The target is translation initiation factor IF-3 from Bacteria candidate phyla, a protein that helps the ribosome begin protein synthesis. The sequence used here may represent just one of its domains.

Target sequence: MAVNEEIKAKKVRLIDAQGKQMGIFTREKALEIAQNEGLDLVEVAPQANPPVCRILDYGKFKYQLEKKRKKTRKKHASNTLKEIRLSYQIGDHDLQIKVRKVQQFLKEGHRVKLSIRFRGRENIYQEEGKHLLEKVVKEVEDIGKAEAAPSVSGRKMEQYLIPK

The starting design, a 74-residue minibinder: PTEDEAADILIKLWSRAMDELDLDAMQKVSALFAALFGPGQPGAPNWSPEEFKRRVRELLRKFGLERYIPIIDQ

The site spans target strands carrying Arg13, Ile15, Val44, Ala45, Val52, Arg54 and Leu56, loops carrying Gly19, Gln21 and Gln47 to Asn49, and a helical stretch with Phe61, Gln64, Leu65 and Lys68. The binder meets it with its first two helices and adjoining loops.

Every structure and binding verdict here comes from computation, not experiment. Each mutant is compared with the parent sequence, meaning the best design so far, and its changes are kept only if it ranks better.

Q: What happens with leucine in place of Phe33, in the binder's second helix?

A: Predicted affinity falls. Phe33 packs against the target's Ala45 and Val52, whereas leucine only grazes Ala45 and Ala48. Elsewhere, binder Leu23 gains contact with target Leu65, and binder Asp4 loses its hydrogen bond to the backbone of target Gln21. Leucine is probably too short to cover this hydrophobic patch as the ring does.

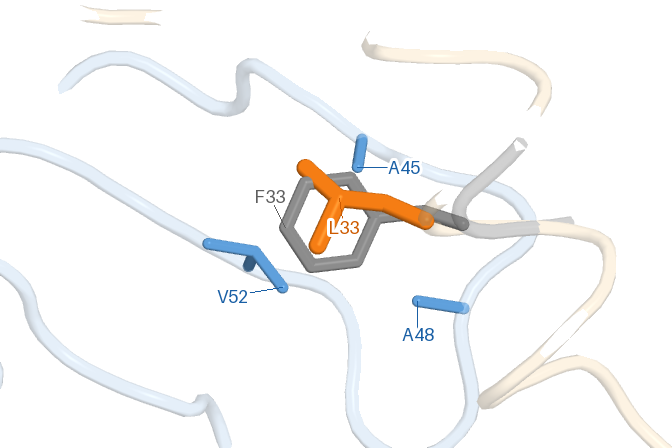
Leucine in place of Phe33 near Ala45, Ala48 and Val52, with the old side chain gray, the new one orange and target residues blue. Only one of the repeated predictions is pictured each time, with dashes for its possible hydrogen bonds; the text goes by what most predictions agree on, which may be fewer bonds.

Q: How does the binder fare with methionine in place of Glu3, glutamate in place of Asp4, arginine in place of Met26 and alanine in place of Pro39?

A: It ranks far worse, and the model cannot place it reliably. In the parent sequence, Glu3 and Asp4 of the first helix form salt bridges with target Arg13, Met26 rests on target Phe61, and Pro39 makes only glancing contact. Removing one acid and putting a charge at a hydrophobic contact could both hurt, but their effects cannot be separated.

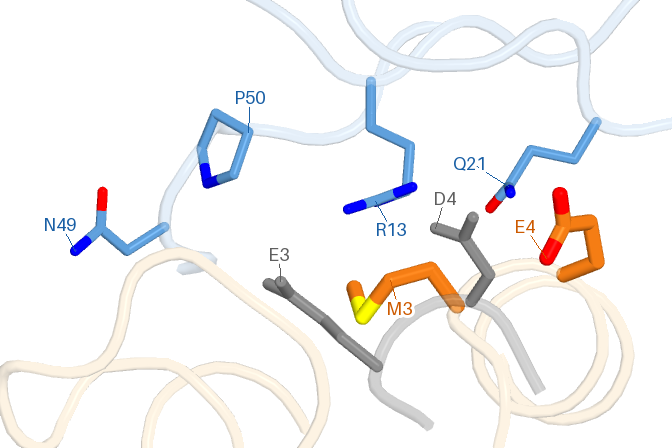
Methionine in place of Glu3 and glutamate in place of Asp4, with target Arg13, Gln21, Asn49 and Pro50.

Q: What about phenylalanine in place of Met18, arginine in place of Glu20, isoleucine in place of Leu21 and tryptophan in place of Phe37?

A: The result is a predicted loss. At the end of the first helix, Phe18 keeps methionine's contacts with target Leu56 and Phe61 but misses Arg54. Arg20 gives up a backbone hydrogen bond to target Lys68 and brings a like charge near it. Binder Glu3 also loses its salt bridge. Ile21 touches more of the target helix than leucine does, and Trp37 keeps the backbone bond to target Asn49, so broader contact in one place does not ensure a better design.

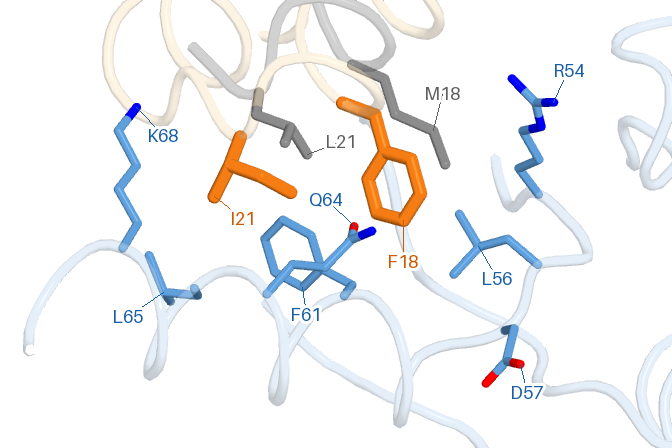
Isoleucine in place of Leu21 and phenylalanine in place of Met18, with target Arg54, Leu56, Asp57, Phe61, Gln64, Leu65 and Lys68.

Q: Does aspartate in place of Glu66, in the binder's fourth helix, make a difference?

A: Predicted affinity holds about level. Neither residue has a lasting contact with the target, and the charge is unchanged. Glu66 stays.

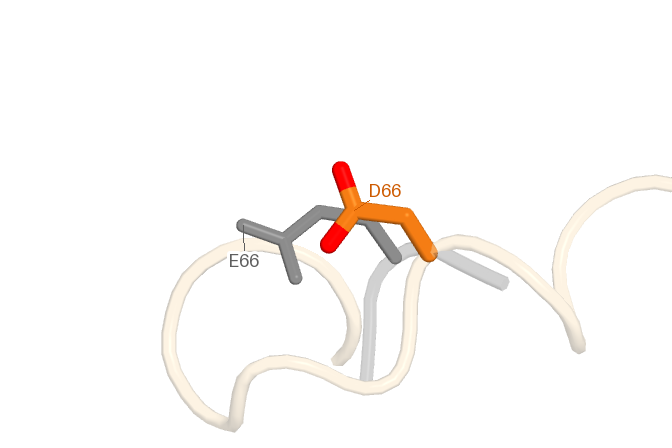
Aspartate in place of Glu66, with no target residue near enough to draw.

Q: What follows from asparagine in place of Asp4, glutamate in place of Asp8, glutamate in place of Leu21 and histidine in place of Phe33?

A: This mutant is far less likely to bind, by the model, and has no dependable docked structure. In the parent sequence, Asp4 pairs with target Arg13 and Asp8 hydrogen-bonds to target Gln21. Leu21 lies against the target's Gln64 and Leu65, and Phe33 against Ala45 and Val52. Neutralizing Asp4 and making two hydrophobic contacts polar are plausible causes, though none is isolated.

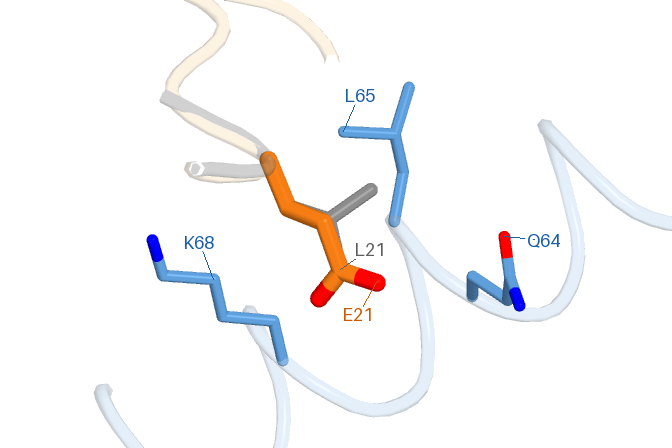
Glutamate in place of Leu21, laid onto the parent sequence's pose, with target Gln64, Leu65 and Lys68.

Q: And asparagine in place of Asp22, in the loop after the binder's first helix?

A: The ranking is about the same, so Asp22 remains. Both residues merely brush target Lys68, which suggests that this negative charge contributes little.

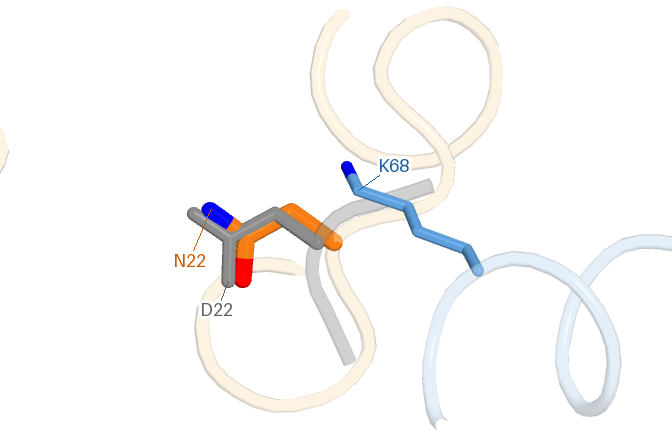
Asparagine in place of Asp22, with target Lys68.

Q: What does leucine in place of Ile11, midway along the first helix, do?

A: Predicted affinity falls steeply, and the binder's position becomes uncertain. Ile11 packs against the target's Ile15 and Gln21. Leucine has the same size and similar hydrophobicity but branches one carbon farther from the backbone, so this spot appears to depend on exact shape.

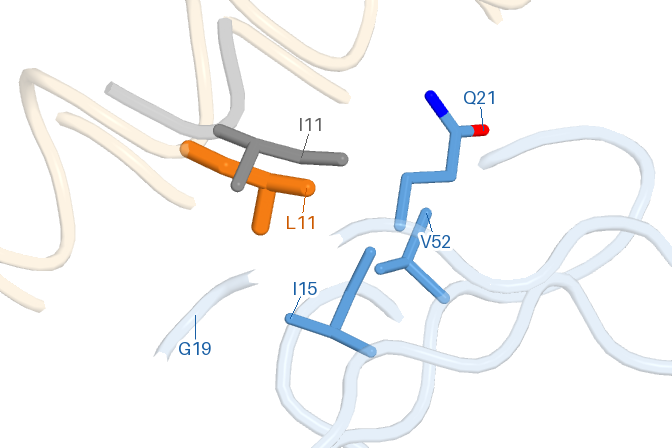
Leucine in place of Ile11, with target Ile15, Gly19, Gln21 and Val52.

Q: How do arginine in place of Glu3, methionine in place of Glu20, valine in place of Leu21 and phenylalanine in place of Pro39 work together?

A: The mutant ranks worse, with no trustworthy binding arrangement. Arg3 puts a positive charge where glutamate pairs with target Arg13. Methionine removes an acid near target Lys68, valine shortens the side chain lying against the target helix, and phenylalanine adds bulk to a loop. Any of these might contribute.

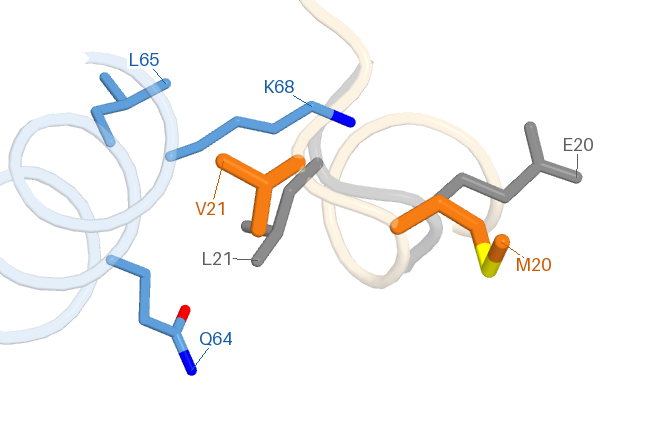
Valine in place of Leu21 and methionine in place of Glu20, with target Gln64, Leu65 and Lys68.

Q: What comes of glutamate in place of Ala7, glutamate in place of Asp8, threonine in place of Ser15 and leucine in place of Phe33?

A: A large predicted loss follows, and the model finds no convincing fit. In the parent sequence, Ala7 sits against target Arg13, while Asp8 and Ser15 hydrogen-bond to target Gln21 and Arg54, respectively. Leu33 alone gives a smaller loss, so the first-helix changes probably add to it, perhaps through crowding.

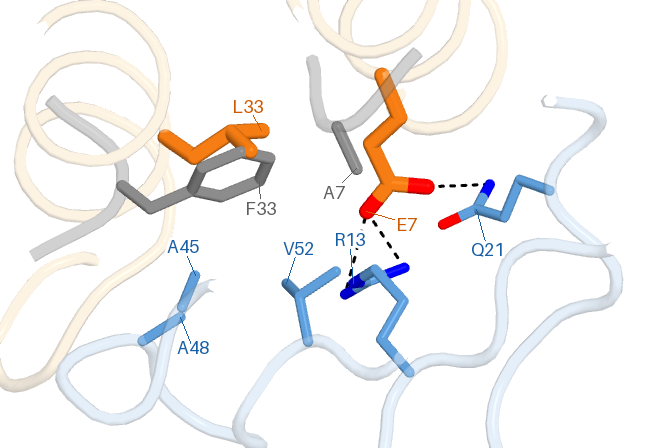
Glutamate in place of Ala7 and leucine in place of Phe33, with target Arg13, Gln21, Ala45, Ala48 and Val52.

Q: What is the effect of alanine in place of Glu3, arginine in place of Ser15, glutamine in place of Met26 and tyrosine in place of Ser30?

A: It ranks far worse, and no docking is reliable. Ala3 cannot form a salt bridge, Arg15 may repel target Arg54, and Gln26 offers target Phe61 a more polar partner. Tyr30 puts a large ring where serine fits against target Ala45 and bonds to the backbone of Val44. The blame cannot be assigned to one change.

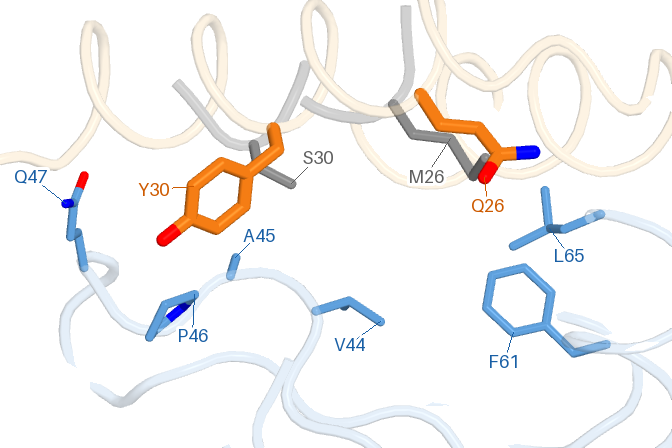
Tyrosine in place of Ser30 and glutamine in place of Met26, with target Val44, Ala45, Pro46, Gln47, Phe61 and Leu65.

Q: What happens with tyrosine in place of Met18?

A: Predicted affinity rises, and this mutant becomes the parent sequence. Tyrosine touches the same target residues as methionine, Arg54, Leu56 and Phe61, and binder Leu23 now reaches target Leu65. That added contact also appears in mutants that rank worse, so the ring is the likelier explanation. It may cover the patch more fully, with its hydroxyl suiting the polar edge at Arg54, which Phe18 misses in the earlier combination.

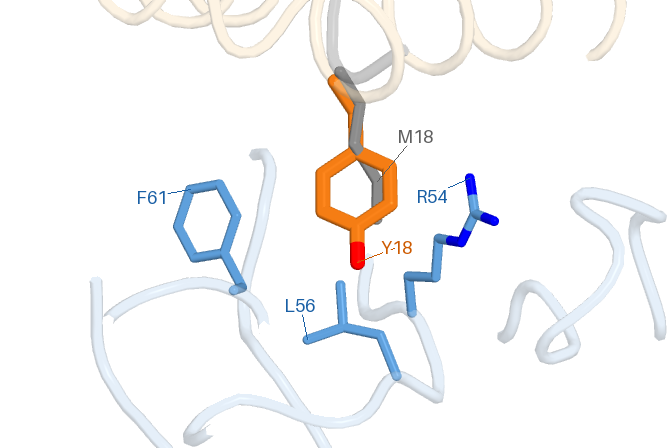
Tyrosine in place of Met18, with target Arg54, Leu56 and Phe61.

Q: What about tyrosine in place of Phe37, in the second helix?

A: The binder is less likely to bind, by the model. Both residues form a backbone-to-backbone hydrogen bond with target Asn49, while binder Leu21, some distance away, stops packing against target Lys68. The local contacts do not explain the loss.

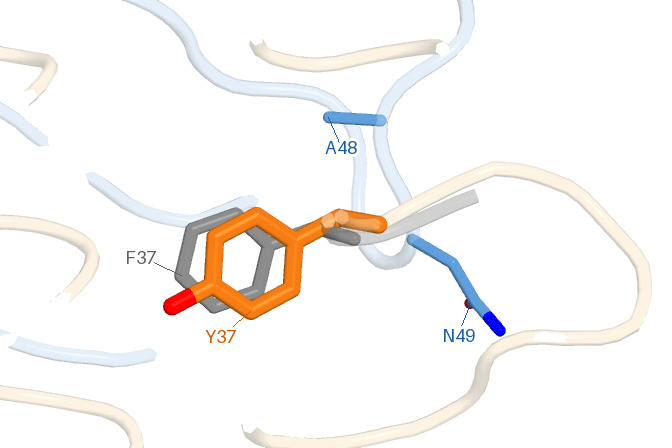
Tyrosine in place of Phe37, with target Ala48 and Asn49.

Q: How does serine in place of Tyr18 fare?

A: Predicted affinity falls. Serine loses the target's Arg54 and Leu56 and scarcely reaches Phe61. Binder Ser15 loses its bond to Arg54, and binder Leu21 and Leu23 lose contact with Phe61 and Leu65, respectively, although Ser30 gains contact with target Ala45. A hydroxyl alone seems insufficient, and the bulk at position 18 probably supports its neighbours too.

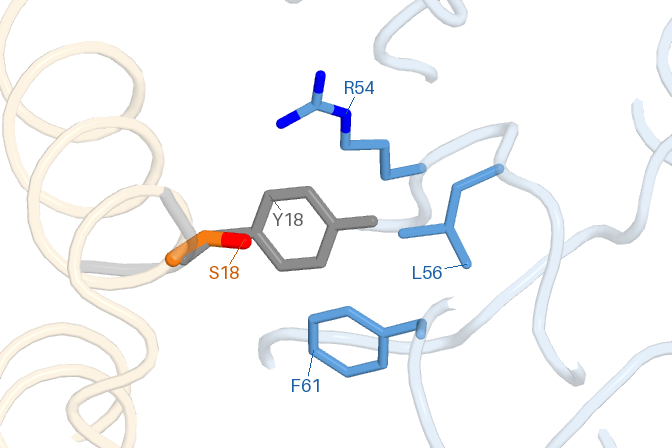
Serine in place of Tyr18, with target Arg54, Leu56 and Phe61.

Q: And methionine in place of Phe37?

A: This brings a predicted gain, and Met37 joins Tyr18 in the parent sequence. The backbone bond to target Asn49 persists, so the contacts show no clear cause. A slim, flexible side chain may settle beside this loop more easily than a ring, which would also fit the losses in the tyrosine and tryptophan mutants.

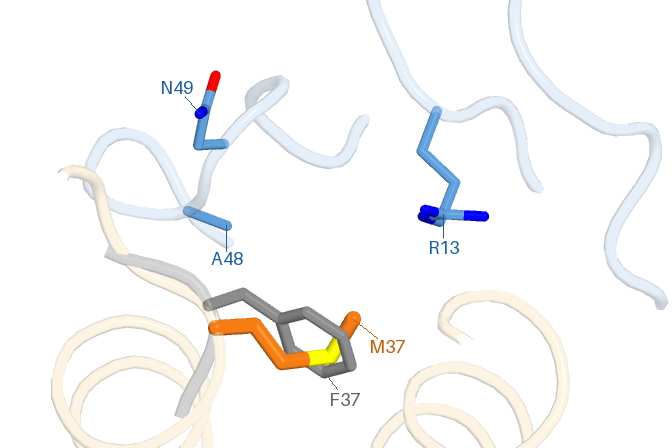
Methionine in place of Phe37, with target Arg13, Ala48 and Asn49.

Q: What does leucine in place of Ser30, in the second helix, do?

A: It ranks far worse. Leucine packs against target Ala45 but cannot make serine's hydrogen bond to the backbone of Val44. Binder Glu3 loses its salt bridge to target Arg13, and Met37 loses its bond to target Asn49. These distant losses suggest that the larger side chain pushes the binder out of position.

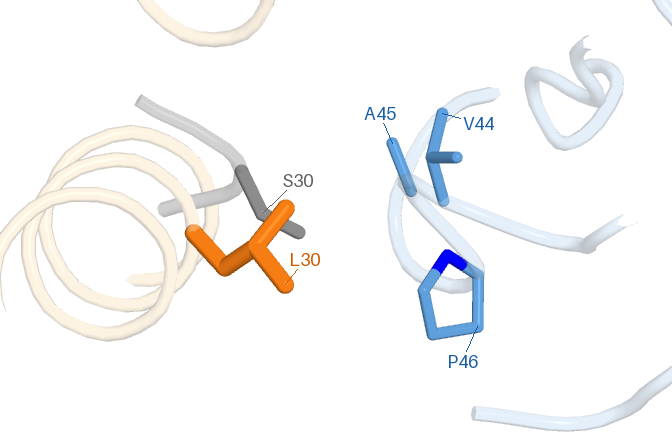
Leucine in place of Ser30, with target Val44, Ala45 and Pro46.

Q: What results from aspartate in place of Glu3, asparagine in place of Ser15, aspartate in place of Glu20 and alanine in place of Ser30?

A: The mutant is more likely to bind, by the model, and all four changes are kept. Asn15 retains the hydrogen bond to target Arg54 and adds one to the backbone of target Gly19. Asp20 preserves the backbone bond to target Lys68, while the shorter Asp3 gives up the salt bridge to target Arg13. Ala30 exchanges serine's hydrogen bond for packing on target Ala45, suggesting that leucine's problem is size more than the missing bond. No single change can take the credit.

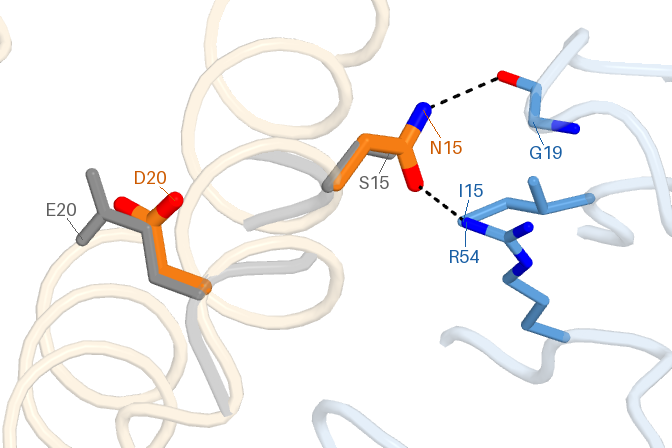
Asparagine in place of Ser15 and aspartate in place of Glu20, with target Ile15, Gly19 and Arg54.

This mutant is the best design overall. With Asp3, Asn15, Tyr18, Asp20, Ala30 and Met37, it ranks far better than the start and has a confidently predicted interface.

Its sequence: PTDDEAADILIKLWNRAYDDLDLDAMQKVAALFAALMGPGQPGAPNWSPEEFKRRVRELLRKFGLERYIPIIDQ

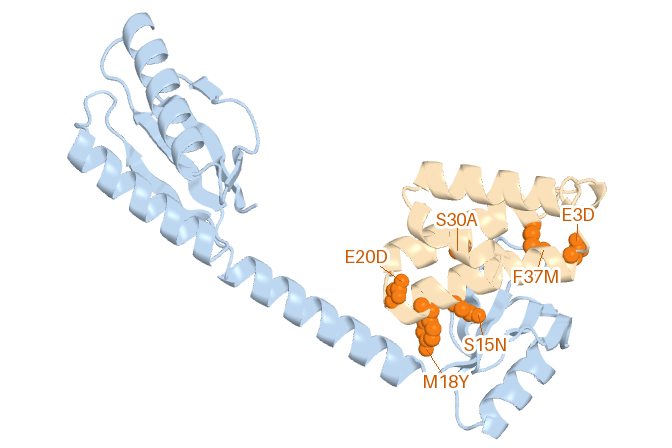
The whole final complex, with the target pale blue, the binder pale orange and side chains that differ from the start as orange spheres.

For this target, the predictions favor closely fitted hydrophobic side chains: isoleucine at binder position 11 against the target's Ile15 and Gln21, tyrosine at 18 across Arg54, Leu56 and Phe61, and phenylalanine at 33 over Ala45 and Val52. They also favor a small residue at 30 and methionine at 37, where the backbone bonds to target Asn49. Binder Trp14 on target Val44, and Leu21 and Met26 on target Phe61, add packing, though none is tested alone.

Around these, the best design keeps an acid at position 4 for target Arg13, hydrogen-bonding side chains at 8 and 15 for target Gln21 and Arg54, and backbone bonds from 20 and 21 to target Lys68. The predictions argue against leucine at 11 or 33, serine at 18, bulk at 30 and tyrosine at 37. More tentatively, since the evidence comes from combined changes, they discourage positive charges facing the target's Arg13, Arg54 and Lys68, and polar replacements at the hydrophobic contacts.